Designing a minibinder against Acidothermus shikimate kinase

A loop tryptophan, bulky and aromatic, marks the binding site on this shikimate kinase from Acidothermus. Around it lie leucines, small aliphatic residues and several arginines. Every structure and outcome described here is computed, not measured.

Target sequence: MVERIVLVGMMGAGKSTVGRALADRLNWSYLDNDEVVAKLTGLPTRELLAQRGVAGLRAAESRAVDEVLAAPPPLVAGAAAGIVEDEAACARLRAGAYVVYLRARLETLVERVTGTDRPWLGDDPAGALRRLYAGREPRYQQLAHLVVDVDDRSADDVATAIINAAGIGVGR

Starting binder, 79 residues: QKYFAGYFFESEEEAEEFLKKYEGLESKEEKEKFLLDFLEKSPNYEEYIDVFMDNEFDSFEDFVEILEKSLKNFKKAKQ

Folding the sequences together gives this model.
């Protein structure tokens, strides 16, 4: 019986939006990765980065996985985009939760992250995202129990697909 | 790579020189271009994109603030 759903995927794939929609639909708790990290460290992300660097942030994101796996079910959570580079955390996630990879085309990811007023991403954010994507996409595939394509779909449509695939009864 | 500054600079002195140059620029547009040109050429540009996008940072000022705090914390740790 599925009692813990953890969403994984690249930044811009809609993990938070889909996760909240899914938790609302199921009447389950939602655990936000950034809030779990802040609770574990006592630091907002900017101070965490300043004091402990990216390595410290990655370590806290790995610990957040353990918090999600220890929290009372039922729940929905999102994991940091980079968690797939931590093989030990991935093994724990796969063993303790129903992992759903929200898969988007590179073009969709670029649109979602550059469609806002973010001139600081530069002239070729797609190039940077392409390199990250190429390195991570196979790992998301290996990690996940379910892959859901999110392109041209609403968060509610994606949540419905997850509920149906996970076999969660929401009525007769 | 223990501190955030170490992702972009080989030494504390390099980071301080960078910040001094940044602060010496007269306009927001010049500062933004300077930062962007630097970041795009960094071997760690992908890490910058990953961290800043995944955590929804909004501006170059966020980067500069974190860098300054990182250097301050690094100096304290060396004492």
């Amino acid at each position: 019986m599925v009692e813990r759903i953890v969403l994984v995927g690249m930044m811009g794939a809609g993990k938070s939006t889909v996760g909240r929609a899914l938790a609302d639909r199921l009447n389950w708790s939602y655990l936000d990765n950034d809030e779990v990290v802040a609770k574990l460290t006592g630091l907002p992300t900017r101070e965490l980065l300043a004091q402990r660097g990216v390595a410290g942030l990655r370590a806290a994101e790995s610990r957040a996985v353990d918090e999600v796996l220890a929290a009372p079910p039922p729940l929905v959570a999102g994991a940091a985009a980079g968690i797939v580079e931590d093989e030990a955390a991935c093994a724990r996630l796969r063993a303790g939760a129903y992992v759903v990879y929200l898969r988007a085309r590179l073009e969709t990811l670029v649109e979602r992250v550059t469609g806002t007023d973010r001139p600081w991403l530069g002239d070729d954010p797609a190039g940077a995202l392409r390199r990250l994507y190429a390195g991570r996409e196979p790992r998301y595939q290996q990690l996940a129990h379910l892959v859901v394509d999110v392109d041209d779909r609403s968060a509610d449509d994606v949540a419905t697909a997850i509920i149906n695939a996970a076999g969660i009864g929401v009525g007769r | 790579q223990k501190y955030f500054a170490g992702y972009f600079f080989e030494s504390e002195e390099e980071a301080e020189e960078f910040l001094k140059k940044y602060e010496g620029l007269e306009s927001k547009e010049e500062k933004e271009k300077f930062l962007l040109d630097f970041l795009e050429k960094s071997p760690n540009y992908e890490e910058y994109i990953d961290v800043f996008m995944d955590n929804e940072f909004d501006s170059f000022e966020d980067f500069v603030e974190i860098l300054e705090k990182s250097l301050k914390n690094f100096k304290k740790a060396k004492q």

Each mutant is made from the best design so far, the incumbent, and compared with it. All substitutions are in the binder.

1. E65D and K69L alter helix 5, where E65 grazes target R46, and K69 forms a salt bridge with target E47 and touches A50. Computed binding goes up, and the mutant becomes the incumbent. D65 still grazes R46, L69 lies against E47 and A50, and binder F4 gains a backbone hydrogen bond to A50. Leucine may suit this spot better than a flexible charged chain, though neither substitution is tested alone.

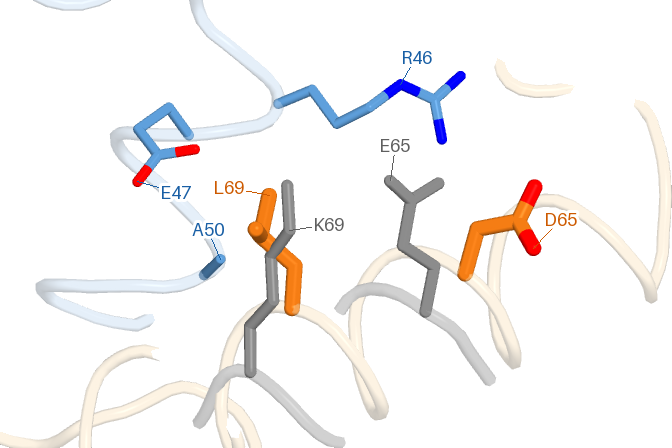
K69L and E65D beside target R46, E47 and A50, with old side chains gray, new ones orange and target residues blue. Here and below, any dashes link polar atoms that lie close in one sampled model; a bond that most other predictions lack is treated as absent in the text.

2. E32W replaces a helix 3 residue with no lasting target contact, and D62Q replaces the helix 5 partner of target R46. The pair is expected to hurt. Neither new residue engages the target, and binder F4 leaves target L49 and A50. Losing the R46 salt bridge is a plausible cause, but W32 may contribute.

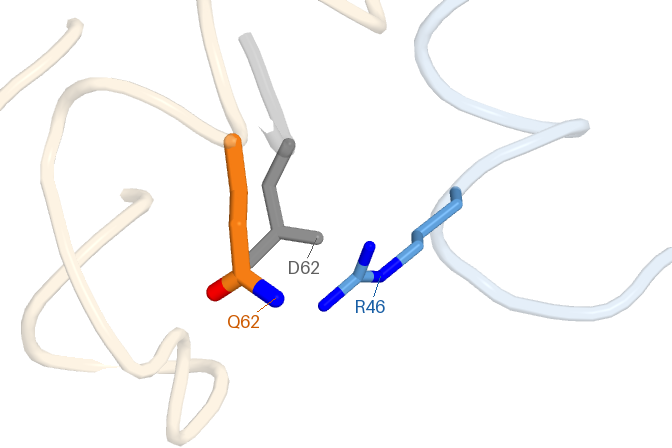
D62Q near target R46.

3. L69F enlarges the side chain resting on target E47 and A50. Computed binding goes down. Phenylalanine touches the same residues, while binder N73 loses a hydrogen bond to E47. The rigid ring probably fits less comfortably than leucine.

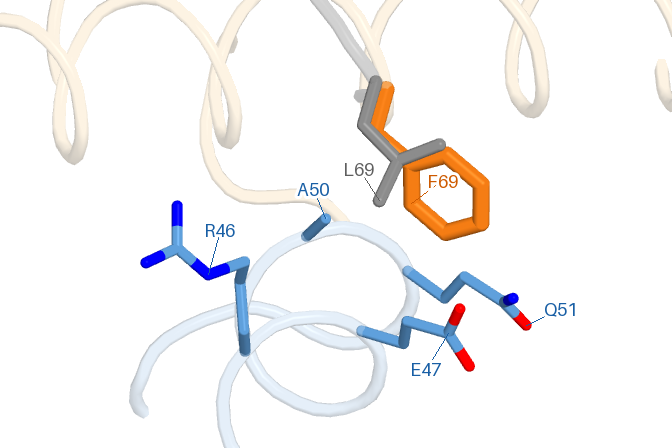
L69F with target R46, E47, A50 and Q51.

4. Y7S removes a helix 1 ring that leans on target V54. Computed binding holds level, so the incumbent stays. Serine makes no lasting contact, suggesting that the ring contributes little here.

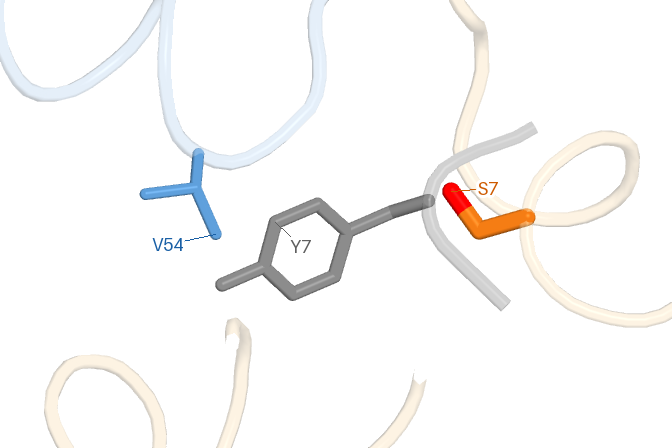
Y7S near target V54.

5. Y45M replaces a loop tyrosine hydrogen-bonded to the backbone of target L121. No real change in binding is predicted, and the substitution is dropped. Methionine only brushes target W120. Binder E47 and D50 lose salt bridges while binder D54 gains one with target R136, perhaps in compensation.

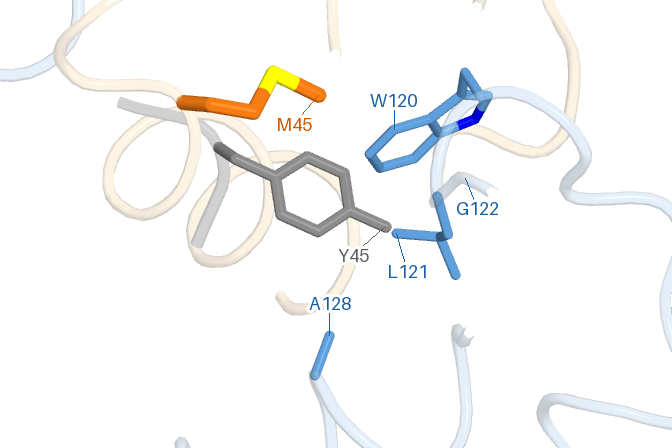
Y45M with target W120, L121, G122 and A128.

6. K2N and Y3F change the N-terminal loop, where K2 makes a backbone hydrogen bond with target G53 and Y3 contacts target Q51. Computed binding is about the same, and neither is kept. N2 disengages, F3 skims G53, and binder F4 loses hold of target A50. These edge contacts seem dispensable.

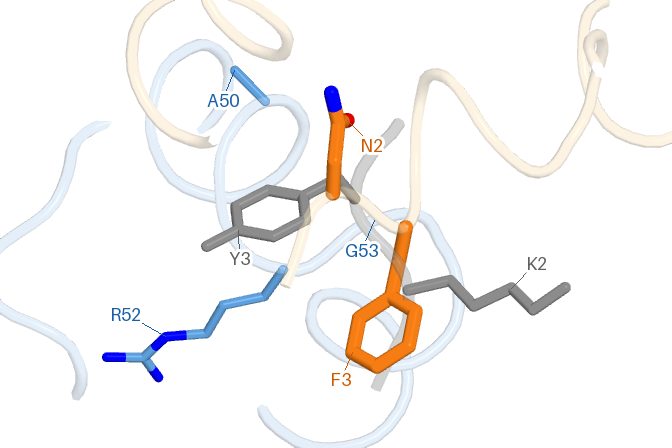
K2N and Y3F near target A50, R52 and G53, with the old binder laid onto the new pose.

7. S59I replaces a loop serine that grazes target W120, and L69V shortens the leucine on target E47 and A50. The mutant is computed to bind much as the incumbent does and is set aside. I59 settles against W120, while V69 reaches only A50. A gain and a loss may cancel, or both may be minor.

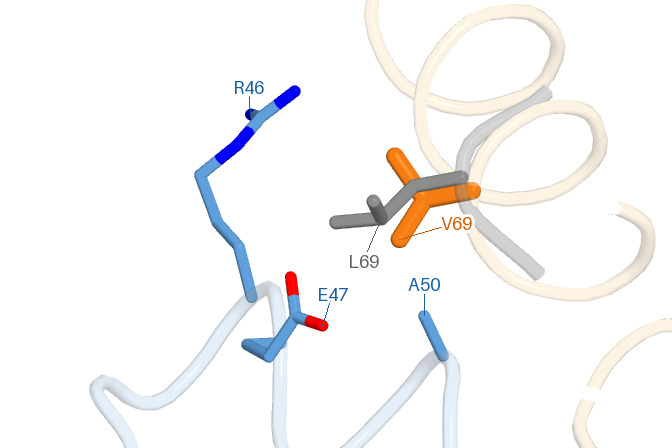
L69V with target R46, E47 and A50.

8. D54N removes a helix 4 charge close to target E61, in a residue that touches A81 and hydrogen-bonds to its backbone. I66V trims a helix 5 side chain spanning target R46, L49 and A50. Together they lower computed binding. N54 only brushes target M11 and A81, and V66 no longer reaches R46. Either loss could be responsible.

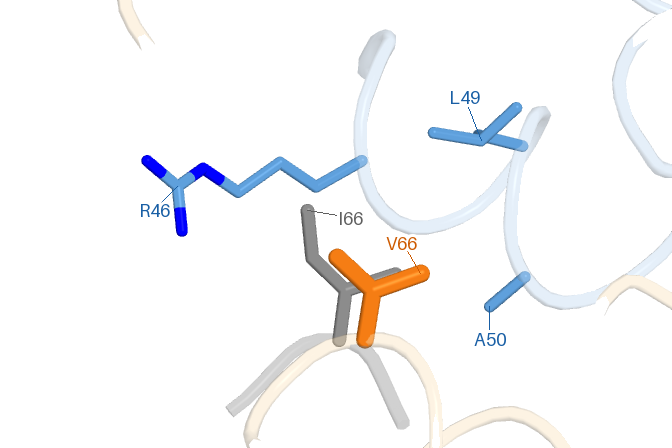
I66V with target R46, L49 and A50.

9. E29W changes a helix 3 residue that makes no lasting target contact, and D54L replaces the aspartate at target A81. Computed binding goes down sharply. The complex cannot be modelled reliably, so the new contacts are unknown. Leucine cannot supply the aspartate's hydrogen bond, a possible cause, although W29 could also be disruptive.

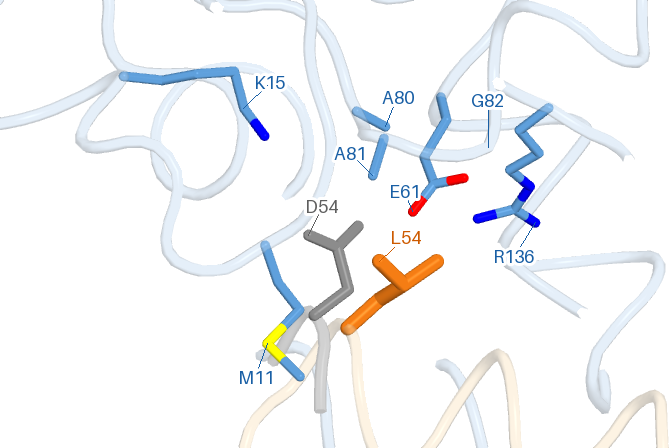
D54L among target M11, K15, E61, A81 and R136.

10. E40L replaces a helix 3 glutamate that hydrogen-bonds to the backbone of target D123, close to its like charge. D54F puts a ring in place of the aspartate at target A81. This combination is expected to hurt badly, and again no dependable binding arrangement emerges. Position 54 is never changed alone, but three setbacks with different partners suggest that it prefers a small acid.

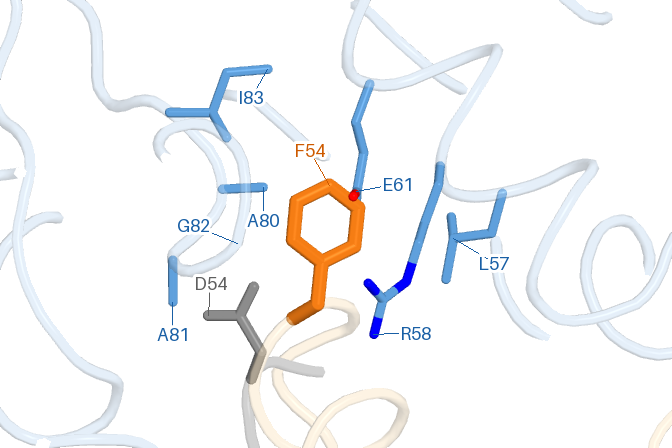
D54F near target L57, R58, E61 and A81, with the mutant laid onto the earlier design's pose.

11. F4S removes the helix 1 ring on target L49 and A50, and F52N removes the helix 4 ring on target W120. A large fall in computed binding follows. S4 hydrogen-bonds to the A50 backbone and touches target Q51, N52 still meets W120, and binder D54 loses its hydrogen bond to target A81. Small polar groups probably cover these nonpolar surfaces poorly, though the blame cannot be divided.

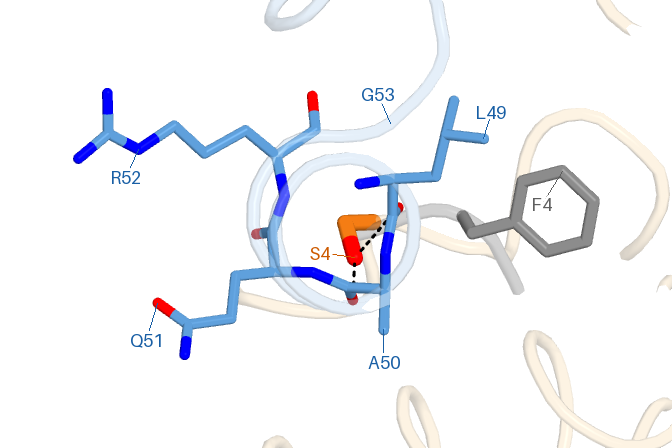
F4S with target L49, A50 and Q51, with the old binder laid onto the new pose.

12. N73A shortens a helix 5 residue that hydrogen-bonds to target E47 and touches Q51. The substitution is expected to help, giving a new incumbent. Alanine keeps only the Q51 contact. Binder M53 gains target L132, and binder D54 pairs with target R58 as binder E47 and D50 lose their arginine partners. Alanine's preference for helices may outweigh an exposed hydrogen bond.

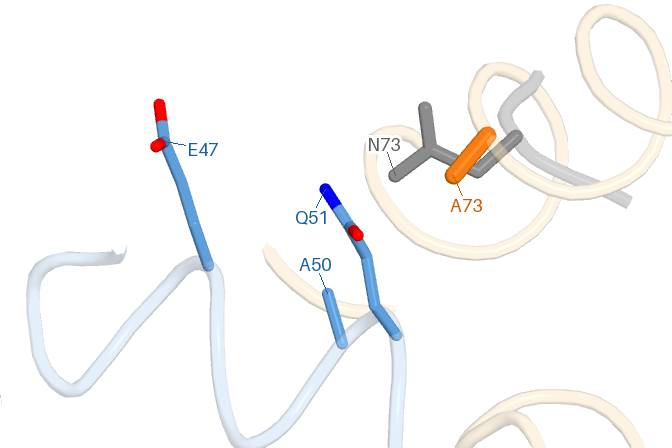
N73A with target E47, A50 and Q51.

13. F57W enlarges a loop residue that rests on target R46 and hydrogen-bonds through its backbone to W120. S70T branches a helix 5 serine that touches target A50 and hydrogen-bonds to its backbone. Computed binding goes down. W57 spreads over target T45, R46 and L49, but both hydrogen bonds vanish, T70 scarcely meets A50, and binder K2 and F4 lose contacts. The extra bulk may disturb a close fit.

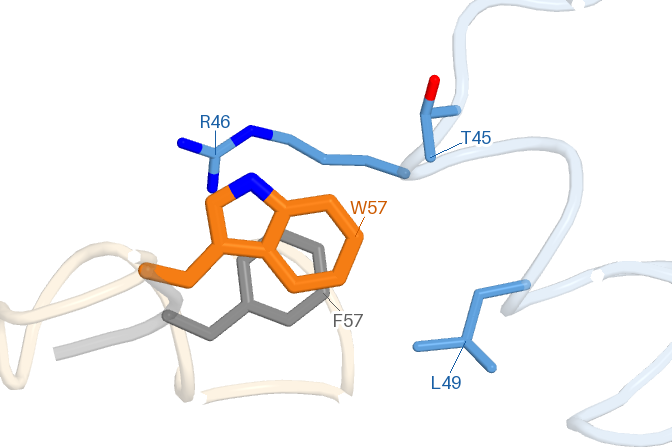
F57W with target T45, R46 and L49.

14. E32K reverses a helix 3 charge that has no lasting target partner, and I49E replaces a helix 4 isoleucine lying against target W120. Computed binding goes up, and both are carried forward. K32 forms a salt bridge with target D117, E49 still touches W120, and binder L35 and L39 gain target P119 and W120, respectively. The new charge pair may draw helix 3 toward this loop, but its effect is not isolated.

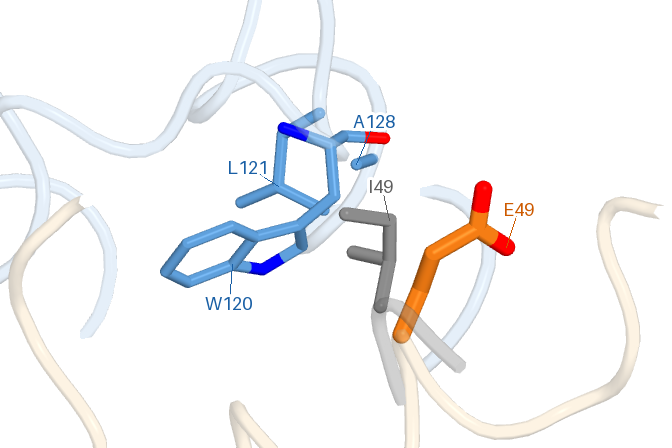
I49E with target W120, L121 and A128.

15. F4H replaces the ring on target L49 and A50, while Y7L replaces a tyrosine that now touches target G53 and hydrogen-bonds to the V54 backbone. These are expected to hurt severely and are not kept. H4 merely skims target Q51 and R52, L7 moves onto L49, and binder K2, Y3 and K32 lose contacts. Since Y7S was tolerated in an earlier design, F4H is the likelier cause.

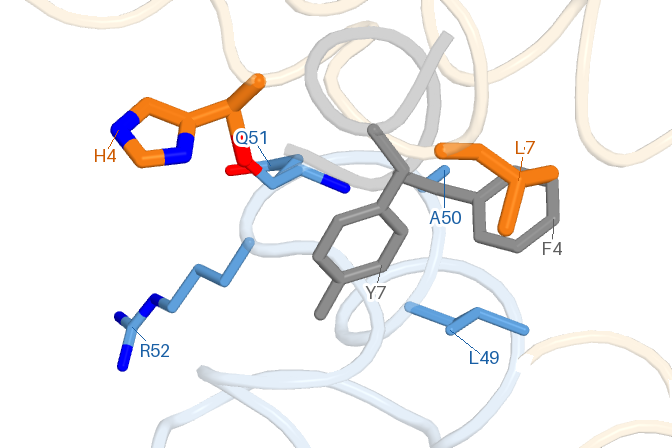
F4H and Y7L near target L49, A50, Q51 and R52, with the old binder laid onto the new pose.

The best design is mutant 14, carrying E32K, I49E, E65D, K69L and N73A. Its computed binding is far above that of the start, and its interface is predicted with confidence.

Final sequence: QKYFAGYFFESEEEAEEFLKKYEGLESKEEKKKFLLDFLEKSPNYEEYEDVFMDNEFDSFEDFVDILELSLKAFKKAKQ

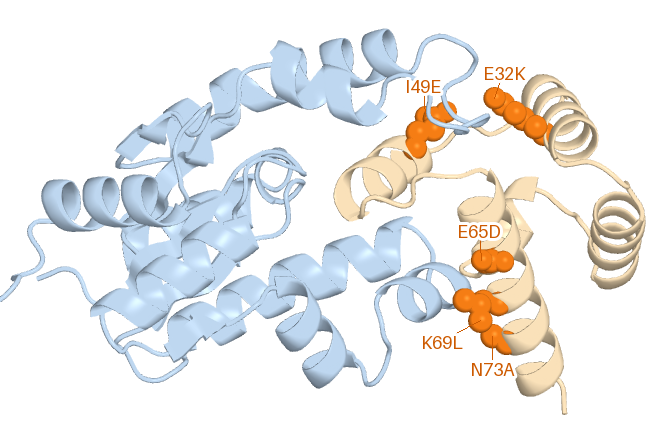
The final complex, with the target pale blue, the binder pale orange and side chains that differ from the start as orange spheres.

The predictions favor nonpolar cover for two target patches. Target L49 and A50 take binder F4 and I66, with a small S70 hydrogen-bonding alongside. Target P119 and W120 gather binder L35, L39, Y48, F52, F60 and F63. Between them, binder M53 reaches target M11, L121, L129 and L132. Many of these positions were never varied, so their roles rest on modelled contacts alone.

The predictions also favor complementary charges: binder D54 against target R58 and R136, D62 and D65 against target R46, D58 against target R118, and K28 and K32 against target D117. On helix 5, they prefer alanine at 73 and a modest aliphatic residue at 69. Avoid a ring at 69 and, on the weaker evidence of paired substitutions, polar replacements for F4 or F52, loss of the acid at 54 or 62, and extra bulk at 57 or 70.